The target is a DUF3037 domain-containing protein from Gammaproteobacteria. Its site is a largely helical surface where hydrophobic side chains lie among charged ones. The binder is a 112-residue nanobody, numbered sequentially along its chain.

Target sequence: MKNLVRYSVIRFMPFAETQEFANVGIVIHAPHIGSVLFKLANKRFSRVTQFFDDLDGQLYANAIEMFWHELQRVQDFAKNMRGKELAAFMDEVTRQREGFLTFSETAVLLTSESLETVLEMLFQQYVGRSFNTKEHRETLRVLI

Starting binder: EVQLVESGGGLVQAGGSLRLSCVASGINLESKFTAWYRQPPGNERDWVATILTLFTLYADSVKGRFTVSRDNAKNTLYLQMNSLEPEDTATYYCWDGSGKIWGQGTLVTVSS

Co-folded model of the target and the binder:
């Protein structure tokens, strides 16, 4: 049996005018079971700070730490929700906002895998390979 | 002992405004994720708004019209309601998101 999972990619985008970004996390939810999961890159994620080498590394680290705590609060609050209420709540959580960390548009997939497995798969796909977006597209083949 | 007390409800004409307050004692609202819910007559409670540390979050039905805020010094949660519609008629509750503590509610009636 396959179930619908909704997800967004978390992006560090310190310069909105250039639209340069690095994928630094994944948030997912499954309205039918009322579960929200997320994973973020380490706040000392050197590949991000090397890519934006004209930024103070503390800016990234602070942003990640604050977002980690906020997403934990989202996850805890969402335990009281499921179905259409959870989907609407998460659409509000992931809406576009100003700031160094933003969410991609919500995407969907059908899967028979556990949410934990889906989260890890998406994290490896988007964050494990995404600091070089040109290389990301060319190396989306099976390369572990 | 934990207590949440809502106030500020009343009768208002459509298009009007009200500000609701929720005063907390026994807990620190800054360290909680607190929310407003409402229960229309004869219906279940609906989520209205949640305030976290970085995010303020709104149900679609109230976005753009309602604003949630918190005064940490007064340990008070607020809901500013503008452009009120008859469909906003409900008892409004604040809720401690980490516990199972609800306030007693404050009734808002919006006449057409």
């Amino acid at each position: 049996m396959k179930n619908l999972v909704r997800y967004s990619v978390i992006r560090f985008m310190p310069f909105a005018e250039t639209q340069e970004f690095a994928n630094v996390g994944i948030v997912i939810h499954a309205p039918h079971i009322g579960s929200v999961l997320f994973k973020l890159a380490n706040k000392r994620f050197s590949r991000v700070t090397q890519f934006f080498d004209d930024l103070d590394g503390q800016l990234y680290a602070n942003a990640i730490e604050m977002f980690w705590h906020e997403l934990q609060r989202v996850q805890d609050f969402a335990k009281n929700m499921r179905g259409k209420e959870l989907a609407a709540f998460m659409d509000e959580v992931t809406r576009q906002r100003e700031g160094f960390l933003t969410f991609s548009e919500t995407a969907v997939l059908l899967t028979s895998e556990s949410l934990e497995t889906v989260l890890e798969m998406l994290f490896q796909q988007y964050v494990g390979r995404s600091f070089n977006t040109k290389e990301h597209r060319e190396t989306l083949r099976v390369l572990i | 002992e934990v207590q949440l007390v809502e106030s500020g409800g009343g009768l208002v004409q459509a298009g009007g405004s009200l500000r609701l307050s929720c005063v907390a004692s026994g807990i620190n609202l800054e360290s909680k994720f607190t929310a407003w819910y409402r229960q229309p007559p004869g219906n279940e409670r609906d989520w209205v708004a949640t305030i976290l540390t970085l995010f303020t979050l709104y149900a679609d039905s109230v976005k753009g019209r309602f604003t949630v805020s918190r005064d940490n010094a007064k340990n008070t949660l607020y809901l500013q309601m503008n452009s009120l519609e008859p469909e906003d008629t409900a008892t409004y509750y604040c809720w401690d998101g980490s516990g199972k503590i609800w306030g007693q509610g404050t009734l808002v009636t919006v006449s057409s």

Initially, the binder's CDR2 residues Leu52, Leu54, Phe55 and Leu57 cover a target patch that includes Phe67, Glu70, Phe89 and Val93. Binder Phe33, Trp47 and Thr50 lie against target Phe77. All structures and binding changes come from a computational model, not from measurement. Each mutant is built from and compared with the best design so far, called the reference.

## Mutant 1

Ala35 to Lys, Phe55 to Ile and Tyr58 to Arg are together predicted to be severely damaging. No reliable pose emerges. Lys35 puts a charge where alanine touched target Phe77, and Ile55 removes a ring that reached deep among target Phe67, Val93 and Phe103. No edit can be blamed individually.

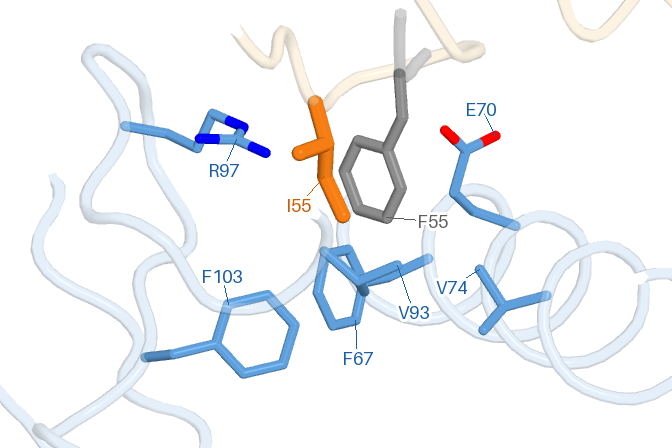
Phe55 to Ile near target Phe67, Val93 and Phe103, with the old side chain gray, the new one orange and target residues blue. These views use one predicted model apiece and draw its polar contacts as dashes; a bond that most other predictions lack is treated as absent in the text.

## Mutant 2

Leu54 to Arg, in CDR2, is predicted to be highly damaging. Leucine rests against target Met66, Phe67 and Glu70, whereas the mutant cannot be placed with confidence. The position probably needs nonpolar packing more than a charge complementary to Glu70.

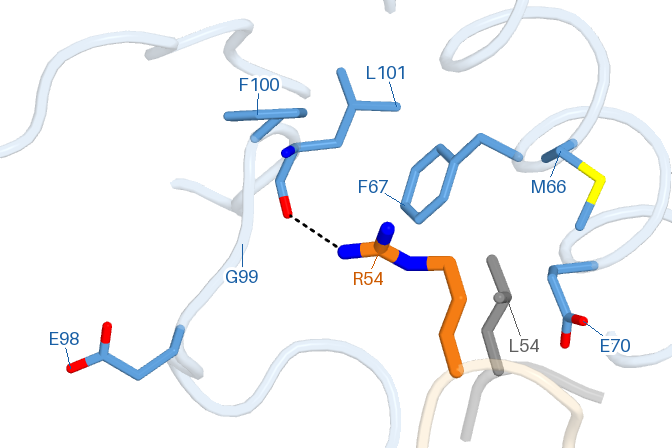
Leu54 to Arg near target Met66, Phe67 and Glu70.

## Mutant 3

Combining Phe33 to Leu in CDR1 with Phe55 to Tyr is predicted to be strongly damaging. Leu33 keeps target Arg73 and Phe77 but loses Asp76. Tyr55 loses target Val74 and Val93, and binder Thr56 drops its backbone hydrogen bond to target Arg95. The added hydroxyl may suit this hydrophobic patch poorly, although the edits are not separated.

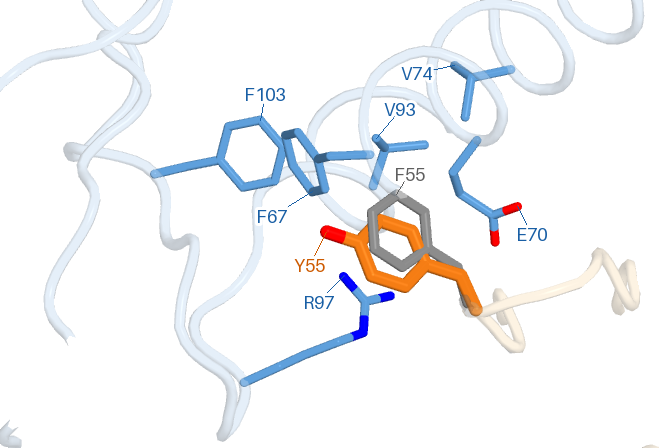
Phe55 to Tyr near target Phe67, Val74, Val93 and Phe103.

## Mutant 4

Phe55 to Met with Gly97 to Asn is predicted to be advantageous, and this mutant becomes the reference. Flexible, nonpolar methionine retains the ring's contacts except target Val74. In CDR3, Asn97 grazes target Asp76, where glycine grazed Asn80. The contacts do not explain the gain or assign it to either edit.

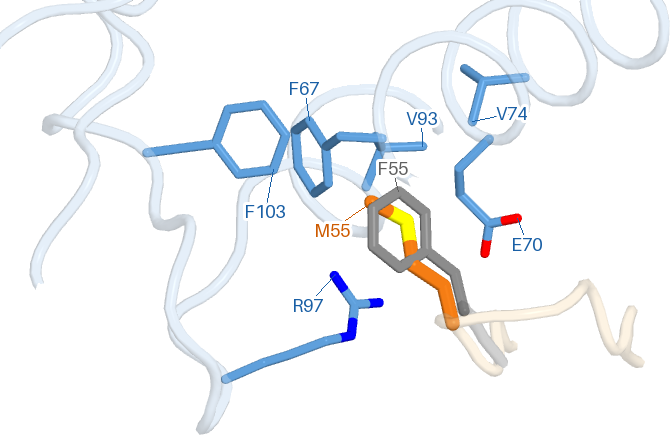
Phe55 to Met near target Phe67, Glu70, Val93 and Phe103.

## Mutant 5

The pair Lys32 to Val and Leu54 to Lys is predicted to be severely damaging. Val32 gives up a faint contact with target Arg73. Lys54 keeps the backbone hydrogen bond to target Glu70 but none of leucine's packing, and binder Met55 loses target Phe103. This again suggests that charge suits position 54 poorly.

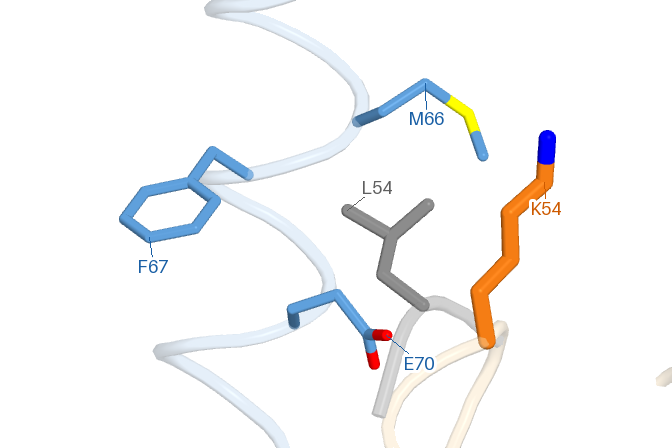
Leu54 to Lys near target Met66, Phe67 and Glu70.

## Mutant 6

Tyr58 to Gln, in CDR2, is predicted to be highly damaging. The backbone hydrogen bond to target Glu92 survives, but binder Met55 loses target Val93 and Phe103. The aromatic ring may help indirectly, by holding the loop in shape.

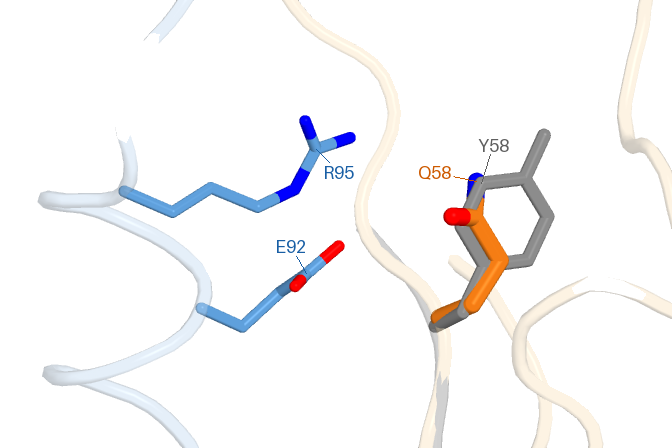
Tyr58 to Gln near target Glu92 and Arg95.

## Mutant 7

Shortening Leu57 to Ala is predicted to be strongly damaging. Alanine still touches target Phe89 and Glu92 but misses Val93, and binder Thr56 loses a backbone hydrogen bond to target Arg97. New packing by binder Trp47 and Thr50 apparently cannot replace leucine's hydrophobic bulk.

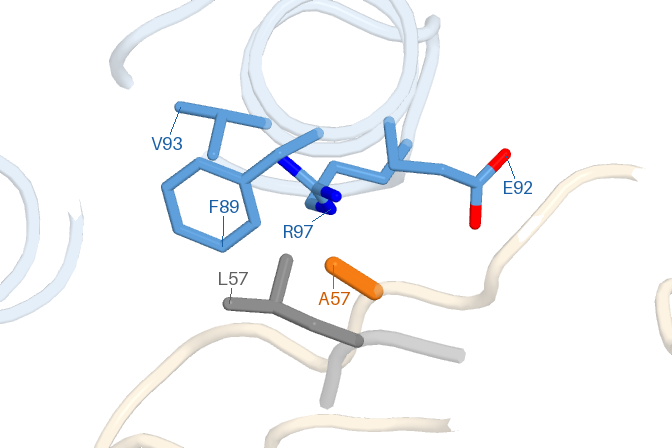
Leu57 to Ala near target Phe89, Glu92 and Val93.

## Mutant 8

Together, Leu57 to Phe, Tyr58 to Ala and Asn97 to His are predicted to be severely damaging. The model finds no dependable pose. Phenylalanine might crowd target Phe89 and Val93, but removing the Tyr58 ring could be enough, given mutant 6.

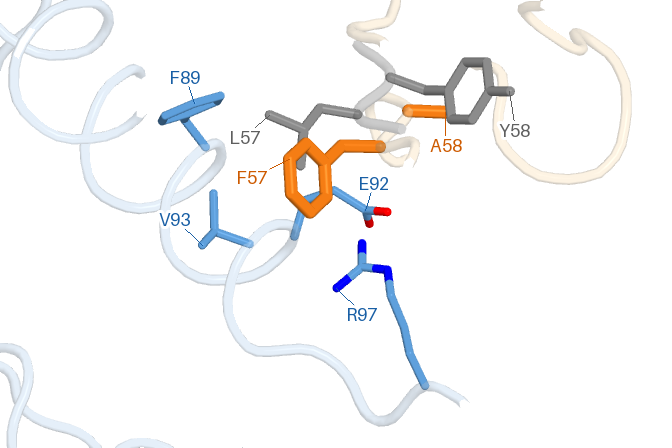
Leu57 to Phe and Tyr58 to Ala near target Phe89, Glu92 and Val93.

## Mutant 9

Ser31 to Gln with Leu52 to Asp is predicted to be highly damaging, and the binder's placement becomes uncertain. Ser31 has no persistent target contact, while Leu52 lies along target Glu70 and Arg73. Lost packing and repulsion from Glu70 make Asp52 the likelier cause.

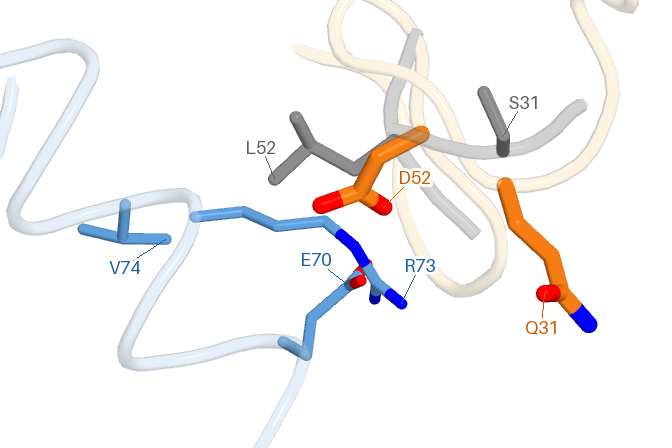
Leu52 to Asp and Ser31 to Gln, overlaid on the reference pose, near target Glu70, Arg73 and Val74.

## Mutant 10

A triple CDR2 change, Thr50 to Asp, Leu54 to Phe and Leu57 to Thr, is predicted to be strongly damaging. No convincing complex forms. Asp50 would bring charge to target Phe77, and Thr57 would offer less hydrophobic surface to target Phe89 and Val93, so Phe54 cannot be judged separately.

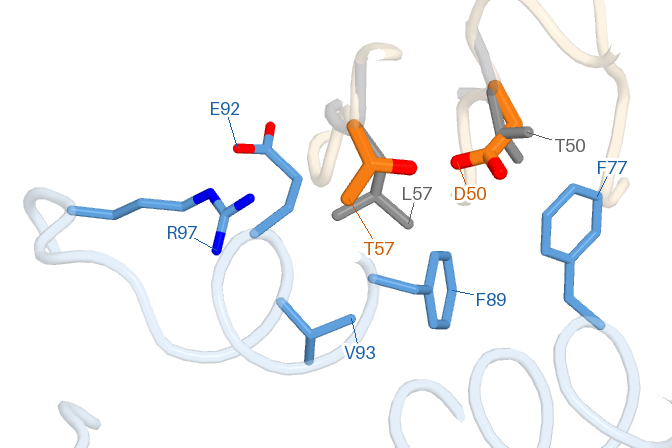
Leu57 to Thr and Thr50 to Asp, overlaid on the reference pose, near target Phe77, Phe89 and Val93.

## Mutant 11

Asn97 to Asp is predicted to be advantageous and is carried into the reference. The new carboxylate sits near target Asp76, normally an unfavorable pairing, but binder Lys32 now forms a salt bridge with Asp76. Asp97 may help by positioning that lysine.

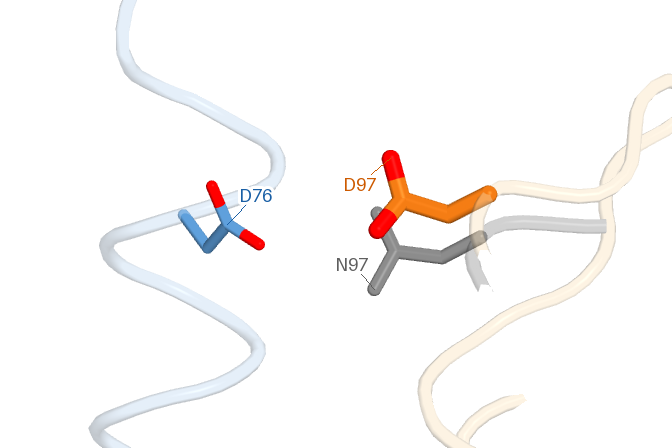
Asn97 to Asp near target Asp76.

## Mutant 12

On its own, Met55 to Val is predicted to be severely damaging. Methionine reaches target Phe67, Val93 and Phe103, whereas the valine mutant has no reliable pose. A short side chain branched near the backbone probably cannot span this patch.

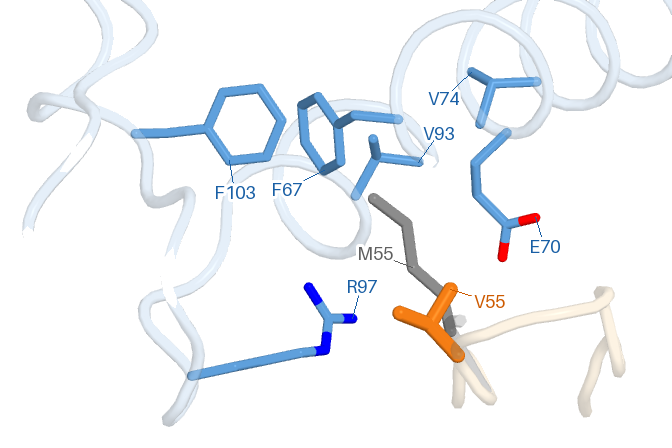
Met55 to Val near target Phe67, Val93 and Phe103.

## Mutant 13

In CDR2, Thr53 to Glu is predicted to be damaging. The backbone hydrogen bond to target Glu70 remains, but the hydrogen bond to target Arg73 and binder Lys32's salt bridge disappear. Glutamate forms no ion pair with Arg73, perhaps because it is too long or is repelled by Glu70.

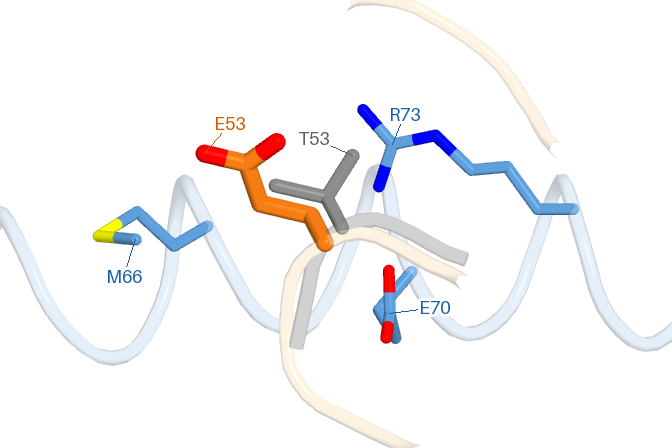
Thr53 to Glu near target Glu70 and Arg73.

## Mutant 14

Leu52 to Met is predicted to be damaging. Methionine adds target Val74 to leucine's contacts with Glu70 and Arg73. However, binder Thr50 loses target Phe77, binder Met55 loses target Val93, and the Lys32 salt bridge breaks. The longer side chain may unsettle its neighbors.

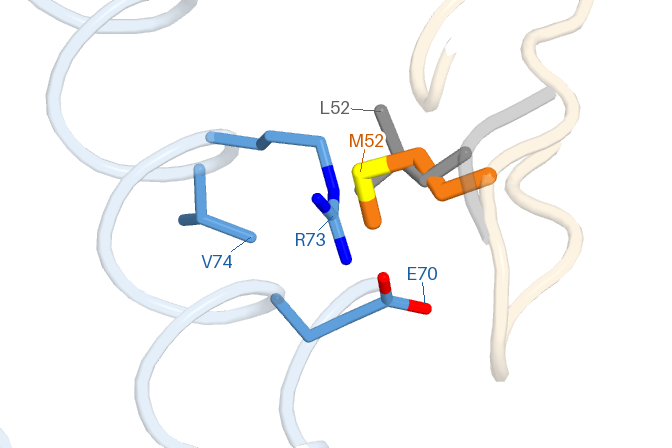
Leu52 to Met near target Glu70, Arg73 and Val74.

## Mutant 15

The combination of Lys32 to Ser, Phe33 to Arg and Asp97 to Asn is predicted to be damaging. Arg33 takes over the salt bridge to target Asp76 but loses phenylalanine's packing on target Phe77, which binder Asn97 and Trp95 now touch. That trade may be unfavorable, though reversing mutant 11 could also explain the result.

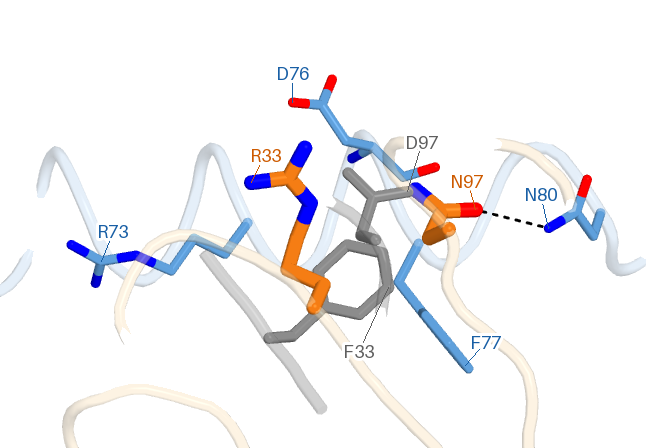
Phe33 to Arg and Asp97 to Asn near target Arg73, Asp76 and Phe77.

## Mutant 16

Leu54 to Lys, this time alone, is predicted to be damaging. Lysine keeps target Met66 and the backbone hydrogen bond to target Glu70, but positions 54 and 55 both lose their packing on target Phe67 and Glu70. New hydrogen bonds from binder Ser31, Lys32 and Thr53 apparently do not compensate.

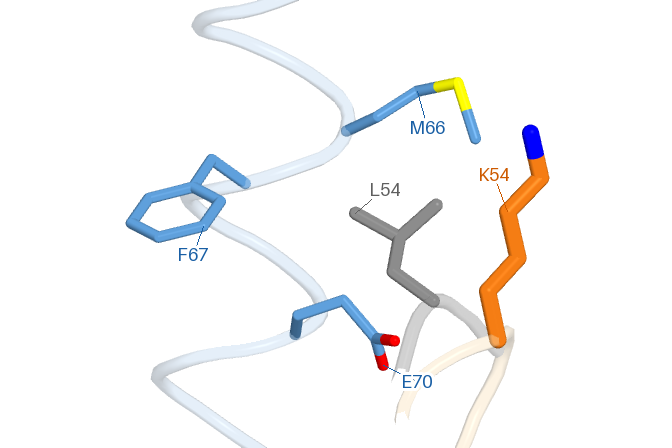
Leu54 to Lys near target Met66, Phe67 and Glu70.

## Mutant 17

Ser31 to Asn, Phe33 to Leu and Thr50 to Ile are jointly predicted to be advantageous, and all are retained. Asn31 gains a backbone hydrogen bond to target Arg73. Leu33 packs against target Arg73 and Phe77, while Ile50 offers Phe77 a more hydrophobic partner than threonine. Binder Lys100 replaces Lys32 in the salt bridge to target Asp76, although binder Trp47 loses target Phe77 and Met55 loses target Phe67. No single edit can be credited, but Leu33's presence here points toward Tyr55 as the problem in mutant 3.

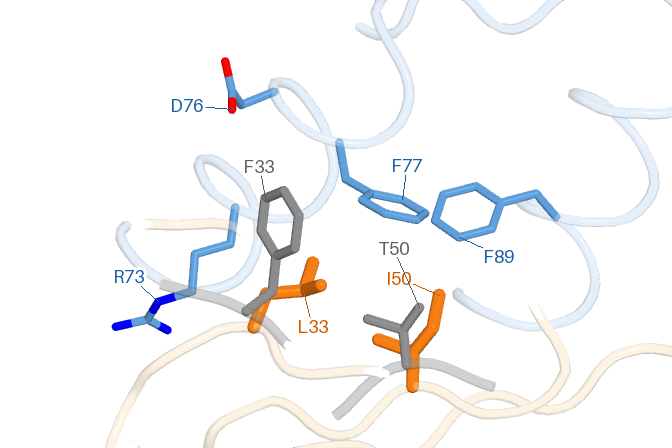
Phe33 to Leu and Thr50 to Ile near target Arg73, Asp76 and Phe77.

## The resulting design

Mutant 17 is the best design overall. It differs from the start at Asn31, Leu33, Ile50, Met55 and Asp97, and is predicted to bind far better, with a confidently modelled interface.

Final binder: EVQLVESGGGLVQAGGSLRLSCVASGINLENKLTAWYRQPPGNERDWVAIILTLMTLYADSVKGRFTVSRDNAKNTLYLQMNSLEPEDTATYYCWDDSGKIWGQGTLVTVSS

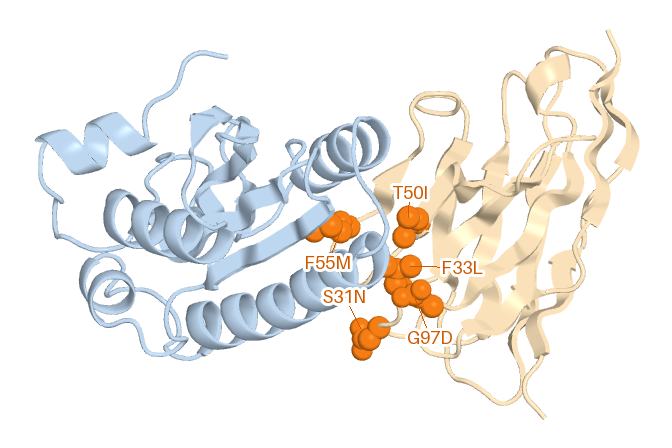
The final complex, with the target pale blue, the binder pale orange and side chains that differ from the start as orange spheres.

## What the predictions favor

The predictions favor a hydrophobic CDR2 at the center of the interface. Leucine is preferred at binder position 52 along target Glu70 and Arg73, at 54 against target Met66 and Phe67, and at 57 against target Phe89 and Val93. Position 55 suits a long or aromatic nonpolar side chain, methionine or phenylalanine. Nonpolar residues at binder positions 33 and 50 suit target Phe77.

Around this core, the favored polar contacts are CDR2 backbone hydrogen bonds to target Glu70, Glu92, Arg95 and Arg97, a hydrogen bond from binder Thr53 to target Arg73, and binder lysines paired with target Asp76 and Glu92. Binder Tyr58 and Asp97 are favored too, probably for indirect reasons.

The predictions argue against shortening binder residues 55 or 57, lengthening 52 or 53, and removing the ring at 58. They also discourage charged side chains in the hydrophobic core, particularly at position 54, even with an opposite charge nearby on the target.